# Reshaping a minibinder against a cytochrome c biogenesis protein

Our target is a cytochrome c biogenesis protein from Bacteroidota, possibly just one domain of it.

Here is its sequence: MKSFLALVLALACTSFVHAQLNPVKWSYKAVKVADGVYDLTFTAHIQDGWYVYSQYLSSDEGPIPTSFHFDENDLVVLEGKTEEAGHRHEGYDELFMMDIVKFSGEPTFTQRVQVKGNTTLRGYLEFMTCDNERCLPPSEVPFQFTLEK

We start from this two-helix, 71-residue minibinder: NEDLERKIHRLRVRALRTTMKIIRAYRQYERAAGNRRARRELAREMRELIRQLAEILEELAEALEELAAQQ

The target's site includes a loop from Ser59 to Pro65, the stretch from Glu94 to Met98, and a patch formed by Glu126, Met128, Cys135 and Pro138. Every structure and binding effect we discuss is computed rather than measured. Each step makes replacements in the parent sequence, meaning the best binder so far, and is compared with it.

## Ala54→Val

If the binder is given Ala54→Val, it is predicted to bind the target no differently. Neither side chain makes a lasting contact from this spot on the second helix. Elsewhere, the binder's Ile23 loses touch with the target's Pro137, at no apparent cost. The parent stays.

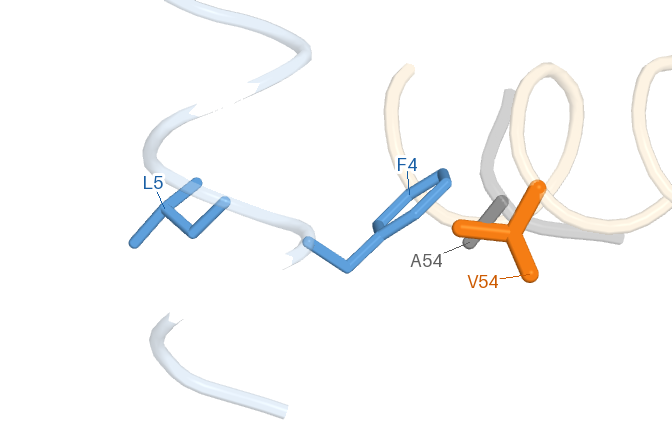
Ala54→Val near the target's Phe4 and Leu5, with the old side chain in gray, the new one in orange and target residues in blue. The close-ups each come from a single predicted structure, whose polar contacts are dashed; the text follows the consensus of the predictions, so the two can differ.

## Met20→Gly/Arg31→Gly/Leu53→Lys

With Met20→Gly/Arg31→Gly/Leu53→Lys, the binder is expected to bind less avidly, and it cannot be reliably placed on the target. Met20 had rested against the target's Ile64, Met128 and Cys135, while Arg31 lay against Tyr124 and paired with Glu140. Glycine offers neither side chain and tends to loosen helices. Leu53 made no target contact, but lysine there could disturb the fold. Any of these might be responsible, and we keep the parent.

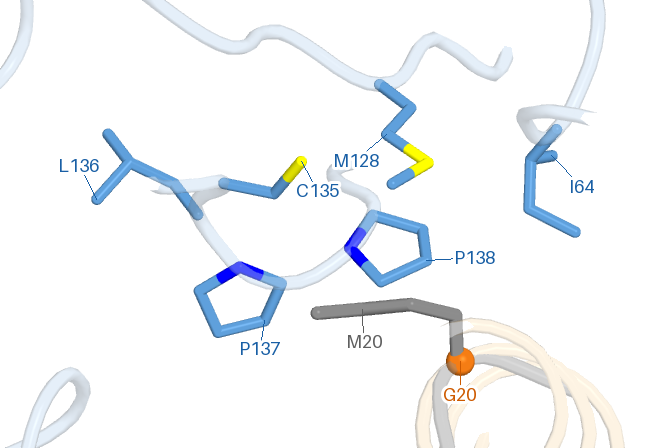
Met20→Gly, overlaid on the earlier pose, with the target's Ile64, Met128 and Cys135 to Pro138.

## Arg10→Leu/Glu30→Lys/Asn35→Asp

Predicted binding after Arg10→Leu/Glu30→Lys/Asn35→Asp remains comparable. Arginine only grazed the target's Met97, whereas leucine settles against it, a natural hydrophobic pairing. Positions 30 and 35 stay clear of the target, and the binder's Ile23 again lets go of Pro137. Nothing is carried forward.

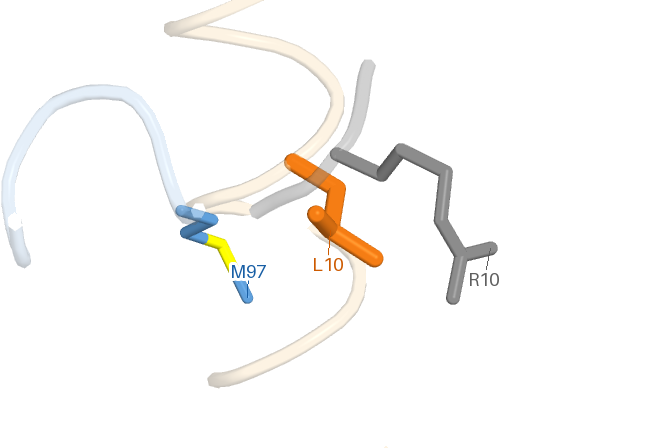
Arg10→Leu beside the target's Met97.

## His9→Met/Lys21→Arg

If His9→Met/Lys21→Arg goes ahead, we expect the parent to be matched as a binder. The binder does sit differently, though. His9 touched the target's Met97, while methionine meets Leu95, Arg134 and Cys135. Position 21 trades a hydrogen bond to the backbone of the target's Asp60 for a salt bridge with that residue. The parent stands.

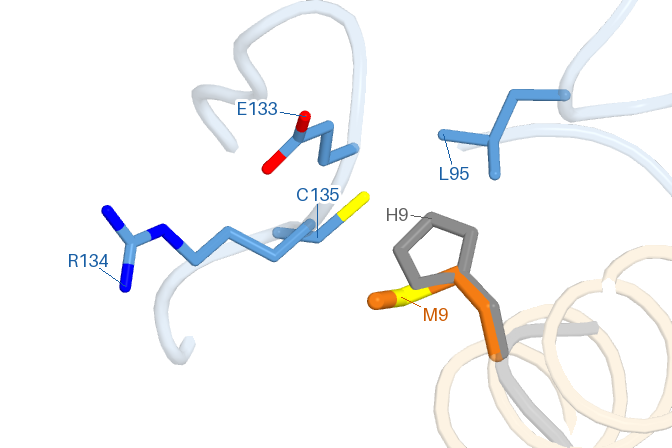
His9→Met, with the old binder overlaid on the new pose, beside the target's Leu95, Glu133, Arg134 and Cys135.

## Met20→Glu/Arg27→Gln

Once Met20→Glu/Arg27→Gln is adopted, the binder is predicted to bind more loosely, with no dependable placement. Glutamate brings a charge to where methionine met the target's nonpolar Ile64, Met128 and Cys135, which is probably unwelcome. Arg27's hydrogen bond to the backbone of the target's Pro138 is also at stake, so the blame may be shared. We discard both replacements.

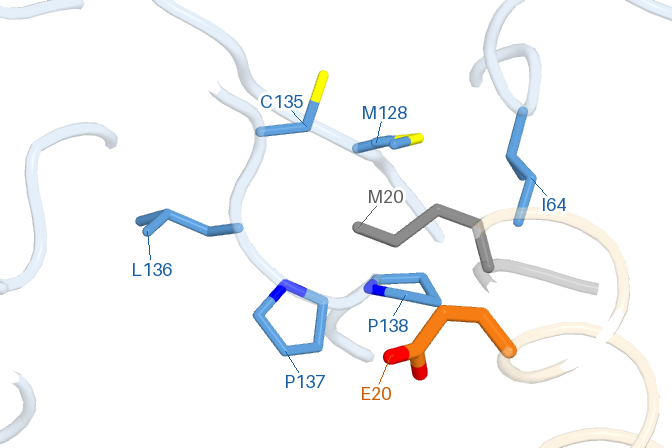
Met20→Glu with the target's Ile64, Met128 and Cys135 to Pro138.

## Val13→Gln/Leu16→Ala

Given Val13→Gln/Leu16→Ala, the binder is expected to bind worse, and again no convincing complex emerges. Both original side chains leaned on the target's Phe96 from neighboring helical turns. Making one polar and shrinking the other plausibly strips that ring of its hydrophobic cover. We stay with the parent.

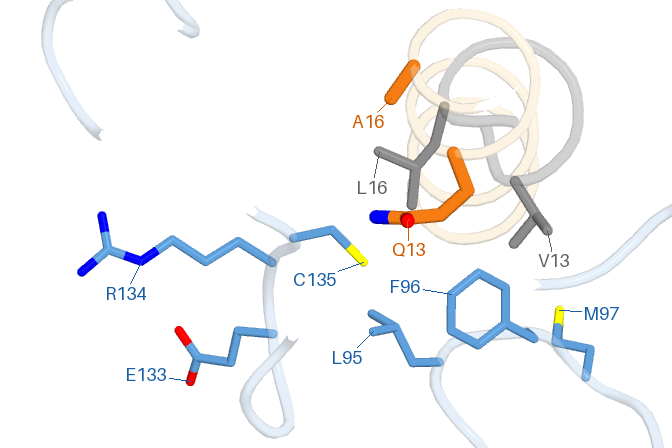
Val13→Gln/Leu16→Ala with the target's Leu95 to Met97 and Glu133 to Cys135.

## Arg10→Leu/Lys21→Arg/Arg27→Leu

With Arg10→Leu/Lys21→Arg/Arg27→Leu, the binder is predicted to bind more avidly. Leu10 makes fuller contact with the target's Met97, and Arg21 preserves the hydrogen bond to Asp60's backbone. Position 27 gives up its bond to the target's Pro138 backbone and lies against Glu140. It is tempting to credit Leu27, since the other two appeared in neutral steps, but it is never tried alone. All three enter the parent sequence.

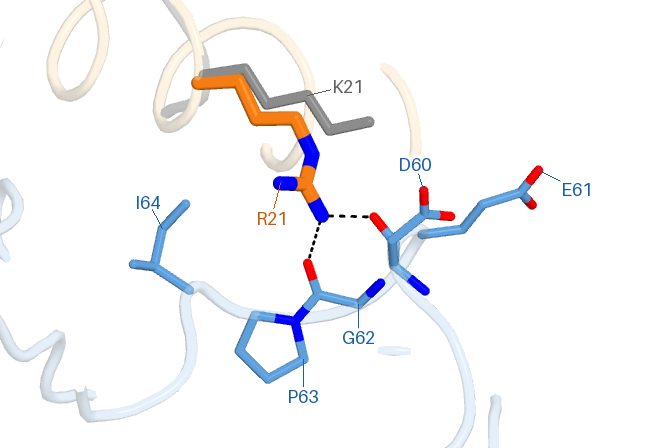
Lys21→Arg beside the target's loop from Asp60 to Ile64.

## His9→Lys

Computed binding after His9→Lys improves. Both side chains rest against the target's Met97, so the contacts do not explain the gain. Lysine is more reliably positive than histidine, and we might infer that this suits the nearby target residue Glu94. We keep Lys9.

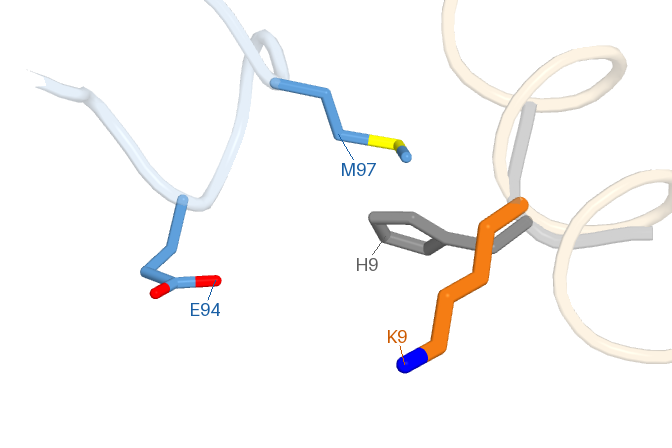
His9→Lys with the target's Glu94 and Met97.

## Ile56→Thr/Glu65→Ala

If Ile56→Thr/Glu65→Ala goes ahead, the parent is predicted to be outperformed. Both positions are on the binder's second helix, out of contact with the target before and after. Shedding a negative charge might help against an acidic site, but the interface offers no direct explanation. Both are carried forward.

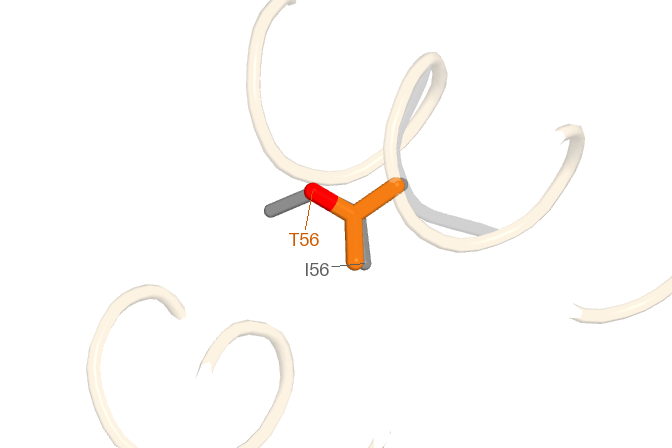
Ile56→Thr, with no target residue near enough to draw.

## Leu10→Pro/Arg31→Ser

Once Leu10→Pro/Arg31→Ser is adopted, the modelled binder holds the target more loosely. Proline still touches the target's Met97, but it lacks the backbone hydrogen that a helix needs. Serine reduces a salt bridge with the target's Glu140 to a hydrogen bond and no longer reaches Tyr124. Either could account for the loss, and neither is kept.

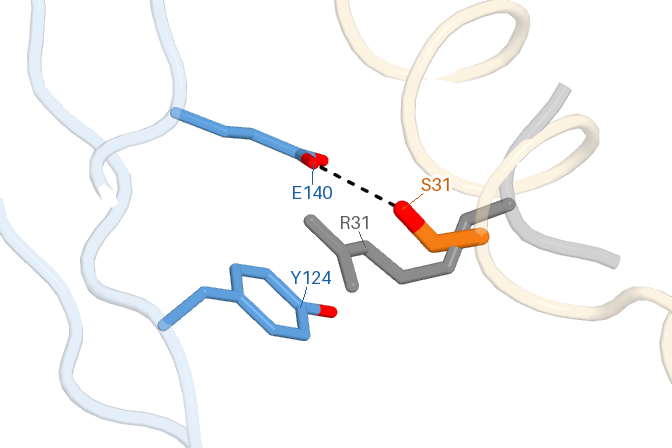
Arg31→Ser with the target's Tyr124 and Glu140.

## Glu2→Pro/Ala25→Arg/Arg51→Glu

If the binder is given Glu2→Pro/Ala25→Arg/Arg51→Glu, it is predicted to bind worse. None of these positions engages the target in either version, yet the binder's Arg17 loses its salt bridge with the target's Glu61. The effect seems indirect, and we cannot assign it to one replacement. The parent remains.

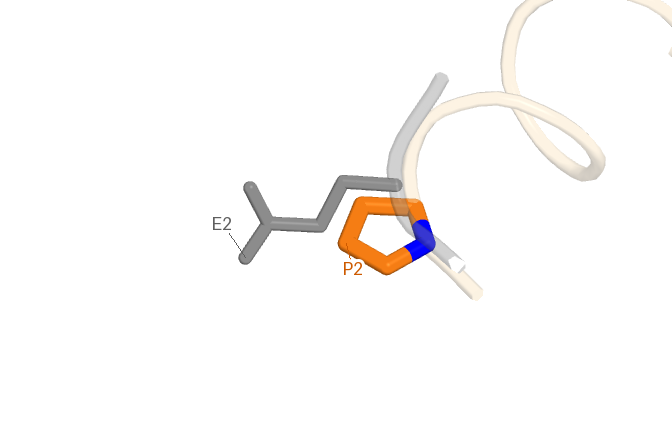
Glu2→Pro, with no target residue within drawing range.

## Ala25→Arg/Gln28→Ala

With Ala25→Arg/Gln28→Ala, the binder is expected to bind more avidly. This time Arg25 forms a salt bridge with the target's Asp60, where alanine touched nothing, and position 28 surrenders only a glancing contact with Glu140.

The binder also resettles. Its Arg17 now hydrogen-bonds to the backbone of the target's Phe96 and Met97 and lies along Met98. Meanwhile its Lys9, Val13 and Leu16 lose contact with the target's Met97, Phe96 and Cys135, respectively. Arg25 was also in the previous variant, which was predicted to be weaker, so its value probably depends on context. This pair joins the parent sequence.

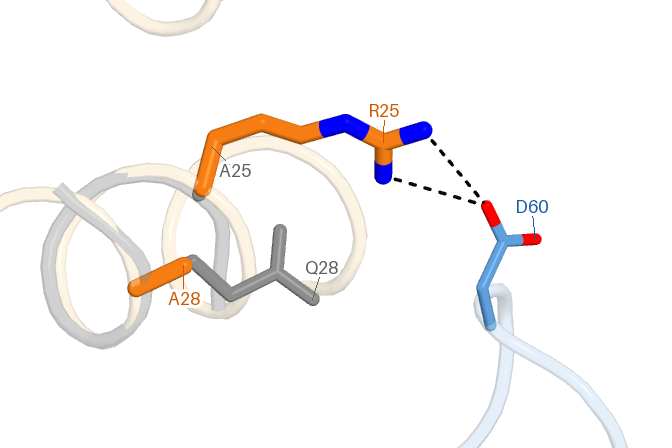
Ala25→Arg/Gln28→Ala, with the old binder overlaid on the new pose, beside the target's Asp60.

## Arg24→Lys

Predicted binding after Arg24→Lys remains comparable. Arginine hydrogen-bonds to the backbone of the target's Ser59, Asp60, Gly62 and Pro63. Lysine keeps all but the Pro63 bond and still lies against Asp60 and Ile64, suggesting that either long, positive donor suits this loop. Elsewhere, the binder's Arg17 regains its Glu61 salt bridge and Met20 loses Cys135. We retain arginine.

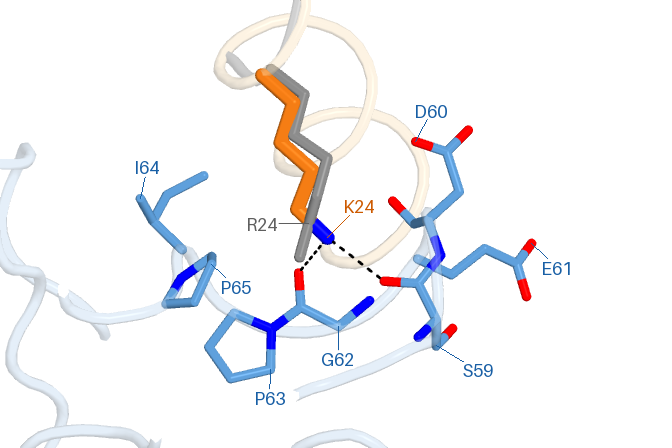
Arg24→Lys with the target's loop from Ser59 to Pro65.

## Leu10→Phe/Leu27→Ala

If Leu10→Phe/Leu27→Ala goes ahead, we expect the parent to be the better binder by far. Leu10 covered the target's Met97, and Leu27 had come to rest on Glu126 and Pro138. Neither replacement holds a contact, perhaps because one is too bulky and the other too short. The binder's Arg17 picks up a salt bridge with Glu61 but loses its bond to Met97's backbone, and Met20 leaves Cys135. Both leucines stay.

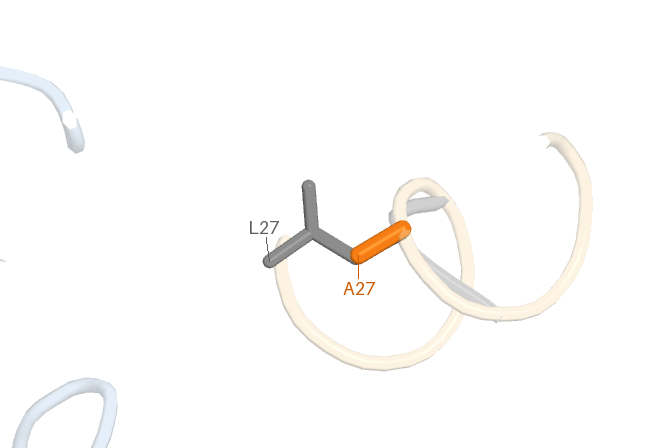
Leu27→Ala, with the old binder overlaid on the new pose and no target residue near enough to draw.

## Met20→Tyr/Arg21→Pro

Once Met20→Tyr/Arg21→Pro is adopted, the binder is predicted to bind far more loosely, without a trustworthy pose. In the parent, Met20 nestles among the target's Glu61 to Ile64, Phe96, Met128 and Cys135, where a large ring may not fit. Arg21 lies along the target's Asp60 and Glu61 and forms a salt bridge with Asp60. Proline cannot do that and may kink the helix. Neither is kept.

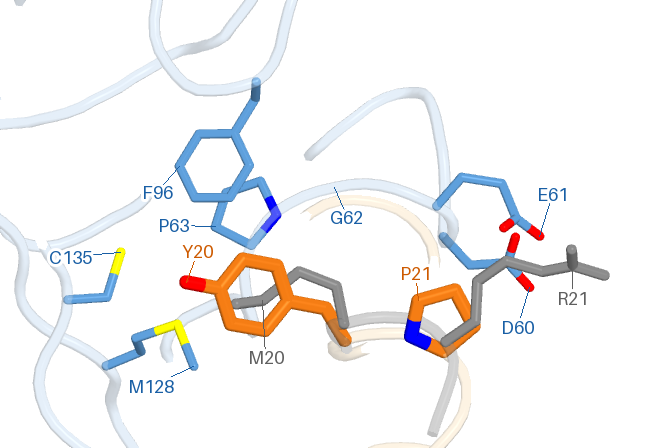
Met20→Tyr/Arg21→Pro with the target's Asp60 to Pro63, Phe96, Met128 and Cys135.

## Met20→Tyr

Given Met20→Tyr alone, the binder is expected to bind far worse, and its placement is again unreliable. So tyrosine is enough to do the damage without the proline. The pocket between the target's Ile64, Phe96 and Met128 apparently suits a slim, flexible side chain better than a rigid ring with a polar tip. Methionine stays.

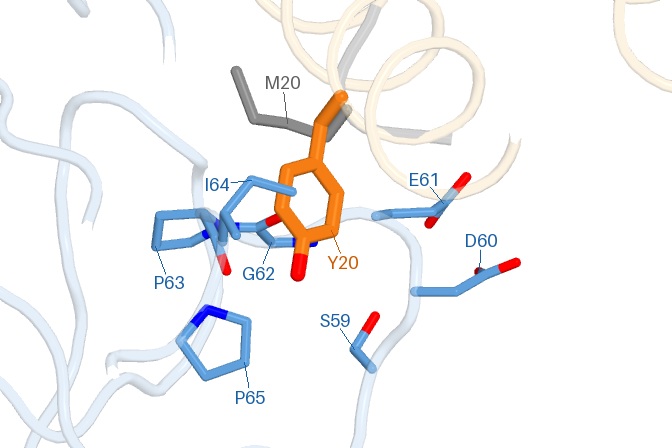
Met20→Tyr, overlaid on the earlier pose, with the target's Ser59 to Pro65.

## Arg17→Tyr/Met20→Ile/Arg31→Glu

With Arg17→Tyr/Met20→Ile/Arg31→Glu, the binder is predicted to bind far less avidly, and no credible docking is found. Tyrosine is unlikely to reproduce Arg17's bonds to the backbone of the target's Phe96 and Met97. Isoleucine is hydrophobic, but shorter than methionine and branched. Arg31 only brushed the target's Glu126, though glutamate there could be repelled. We cannot separate these effects, and we keep the parent.

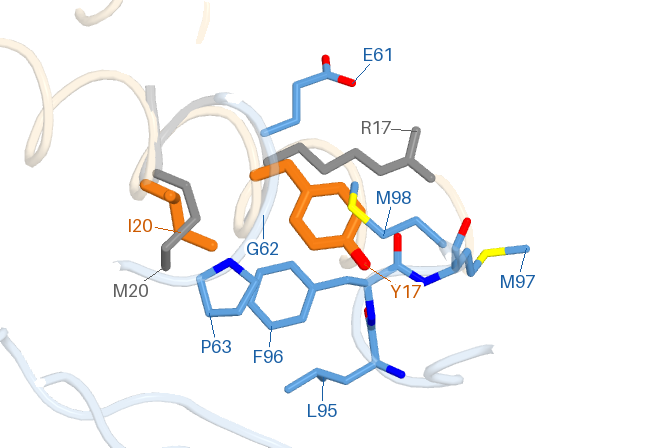
Arg17→Tyr/Met20→Ile, overlaid on the earlier pose, with the target's Glu61 to Pro63 and Leu95 to Met98.

## Arg21→Leu/Arg25→Gly

Modelled binding after Arg21→Leu/Arg25→Gly deteriorates. Both arginines formed salt bridges with the target's Asp60, whereas leucine just skims Ile64 and glycine touches nothing. The binder slides, with its Arg17 leaving the target's Glu61 and Phe96 backbone for the backbone of Asp60, and its Leu16 leaving Leu95. Its Lys9 and Val13 recover the target's Met97 and Phe96, but that evidently does not make up for the losses. The parent stands.

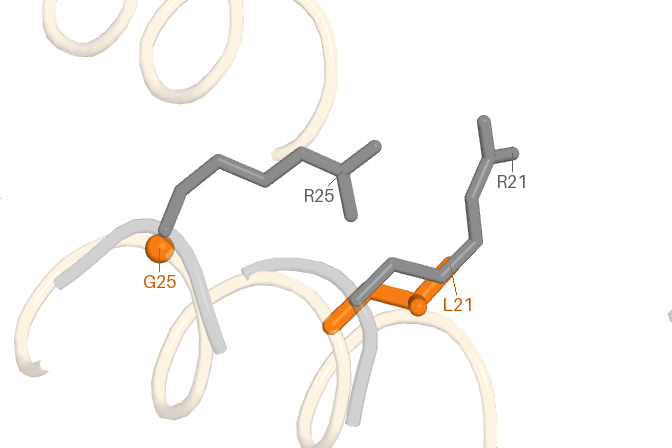
Arg21→Leu/Arg25→Gly, with the old binder overlaid on the new pose and no target residue close enough to show.

## The resulting binder and what the target favors

The best design overall is the parent established by Ala25→Arg/Gln28→Ala, which also carries His9→Lys, Arg10→Leu, Lys21→Arg, Arg27→Leu, Ile56→Thr and Glu65→Ala. It is predicted to bind far better than the starting design, through a confidently modelled interface.

Its sequence is: NEDLERKIKLLRVRALRTTMRIIRRYLAYERAAGNRRARRELAREMRELIRQLAETLEELAEALAELAAQQ

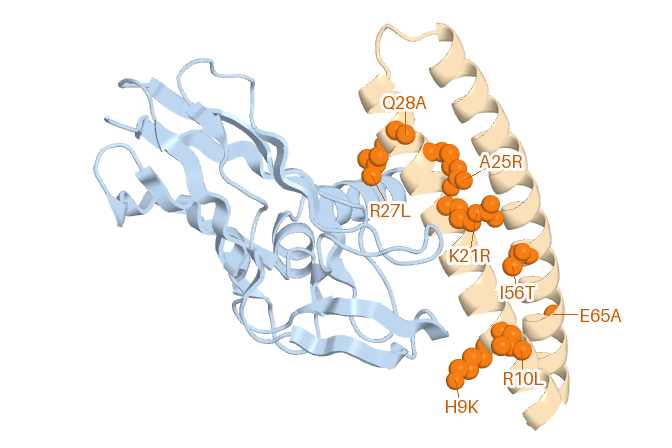
The whole final complex, with the target in pale blue, the binder in pale orange and side chains that differ from the start as orange spheres.

So what does this target want? The predictions favor an interface carried by the binder's first helix, with methionine at position 20, reaching between the target's Ile64, Phe96, Met128 and Cys135. Every variant that replaces it loses a reliable pose, although only tyrosine is tried alone.

Around that center, they favor medium-sized hydrophobic side chains. The binder's Leu10 and Val13 cover the target's Met97, Leu16 meets Leu95 and Phe96, Ile23 meets Ile64 and Pro138, and Leu27 rests on Glu126 and Pro138.

They also favor long, positive side chains facing the target's acids and exposed backbone. The binder's Lys9 pairs with the target's Glu94 in the final model, Arg21 and Arg25 pair with Asp60, and Arg17 bonds to the backbone of Phe96 and Met97. At position 24, arginine or lysine can bond to the backbone of the target's Ser59 loop.

Finally, with the caution that most replacements come in groups, the predictions argue against proline or glycine along the binding helix, aromatic rings at binder positions 10, 17 and 20, shrinking the leucines at 16 and 27, and stripping away the positive charges that face the target's Asp60.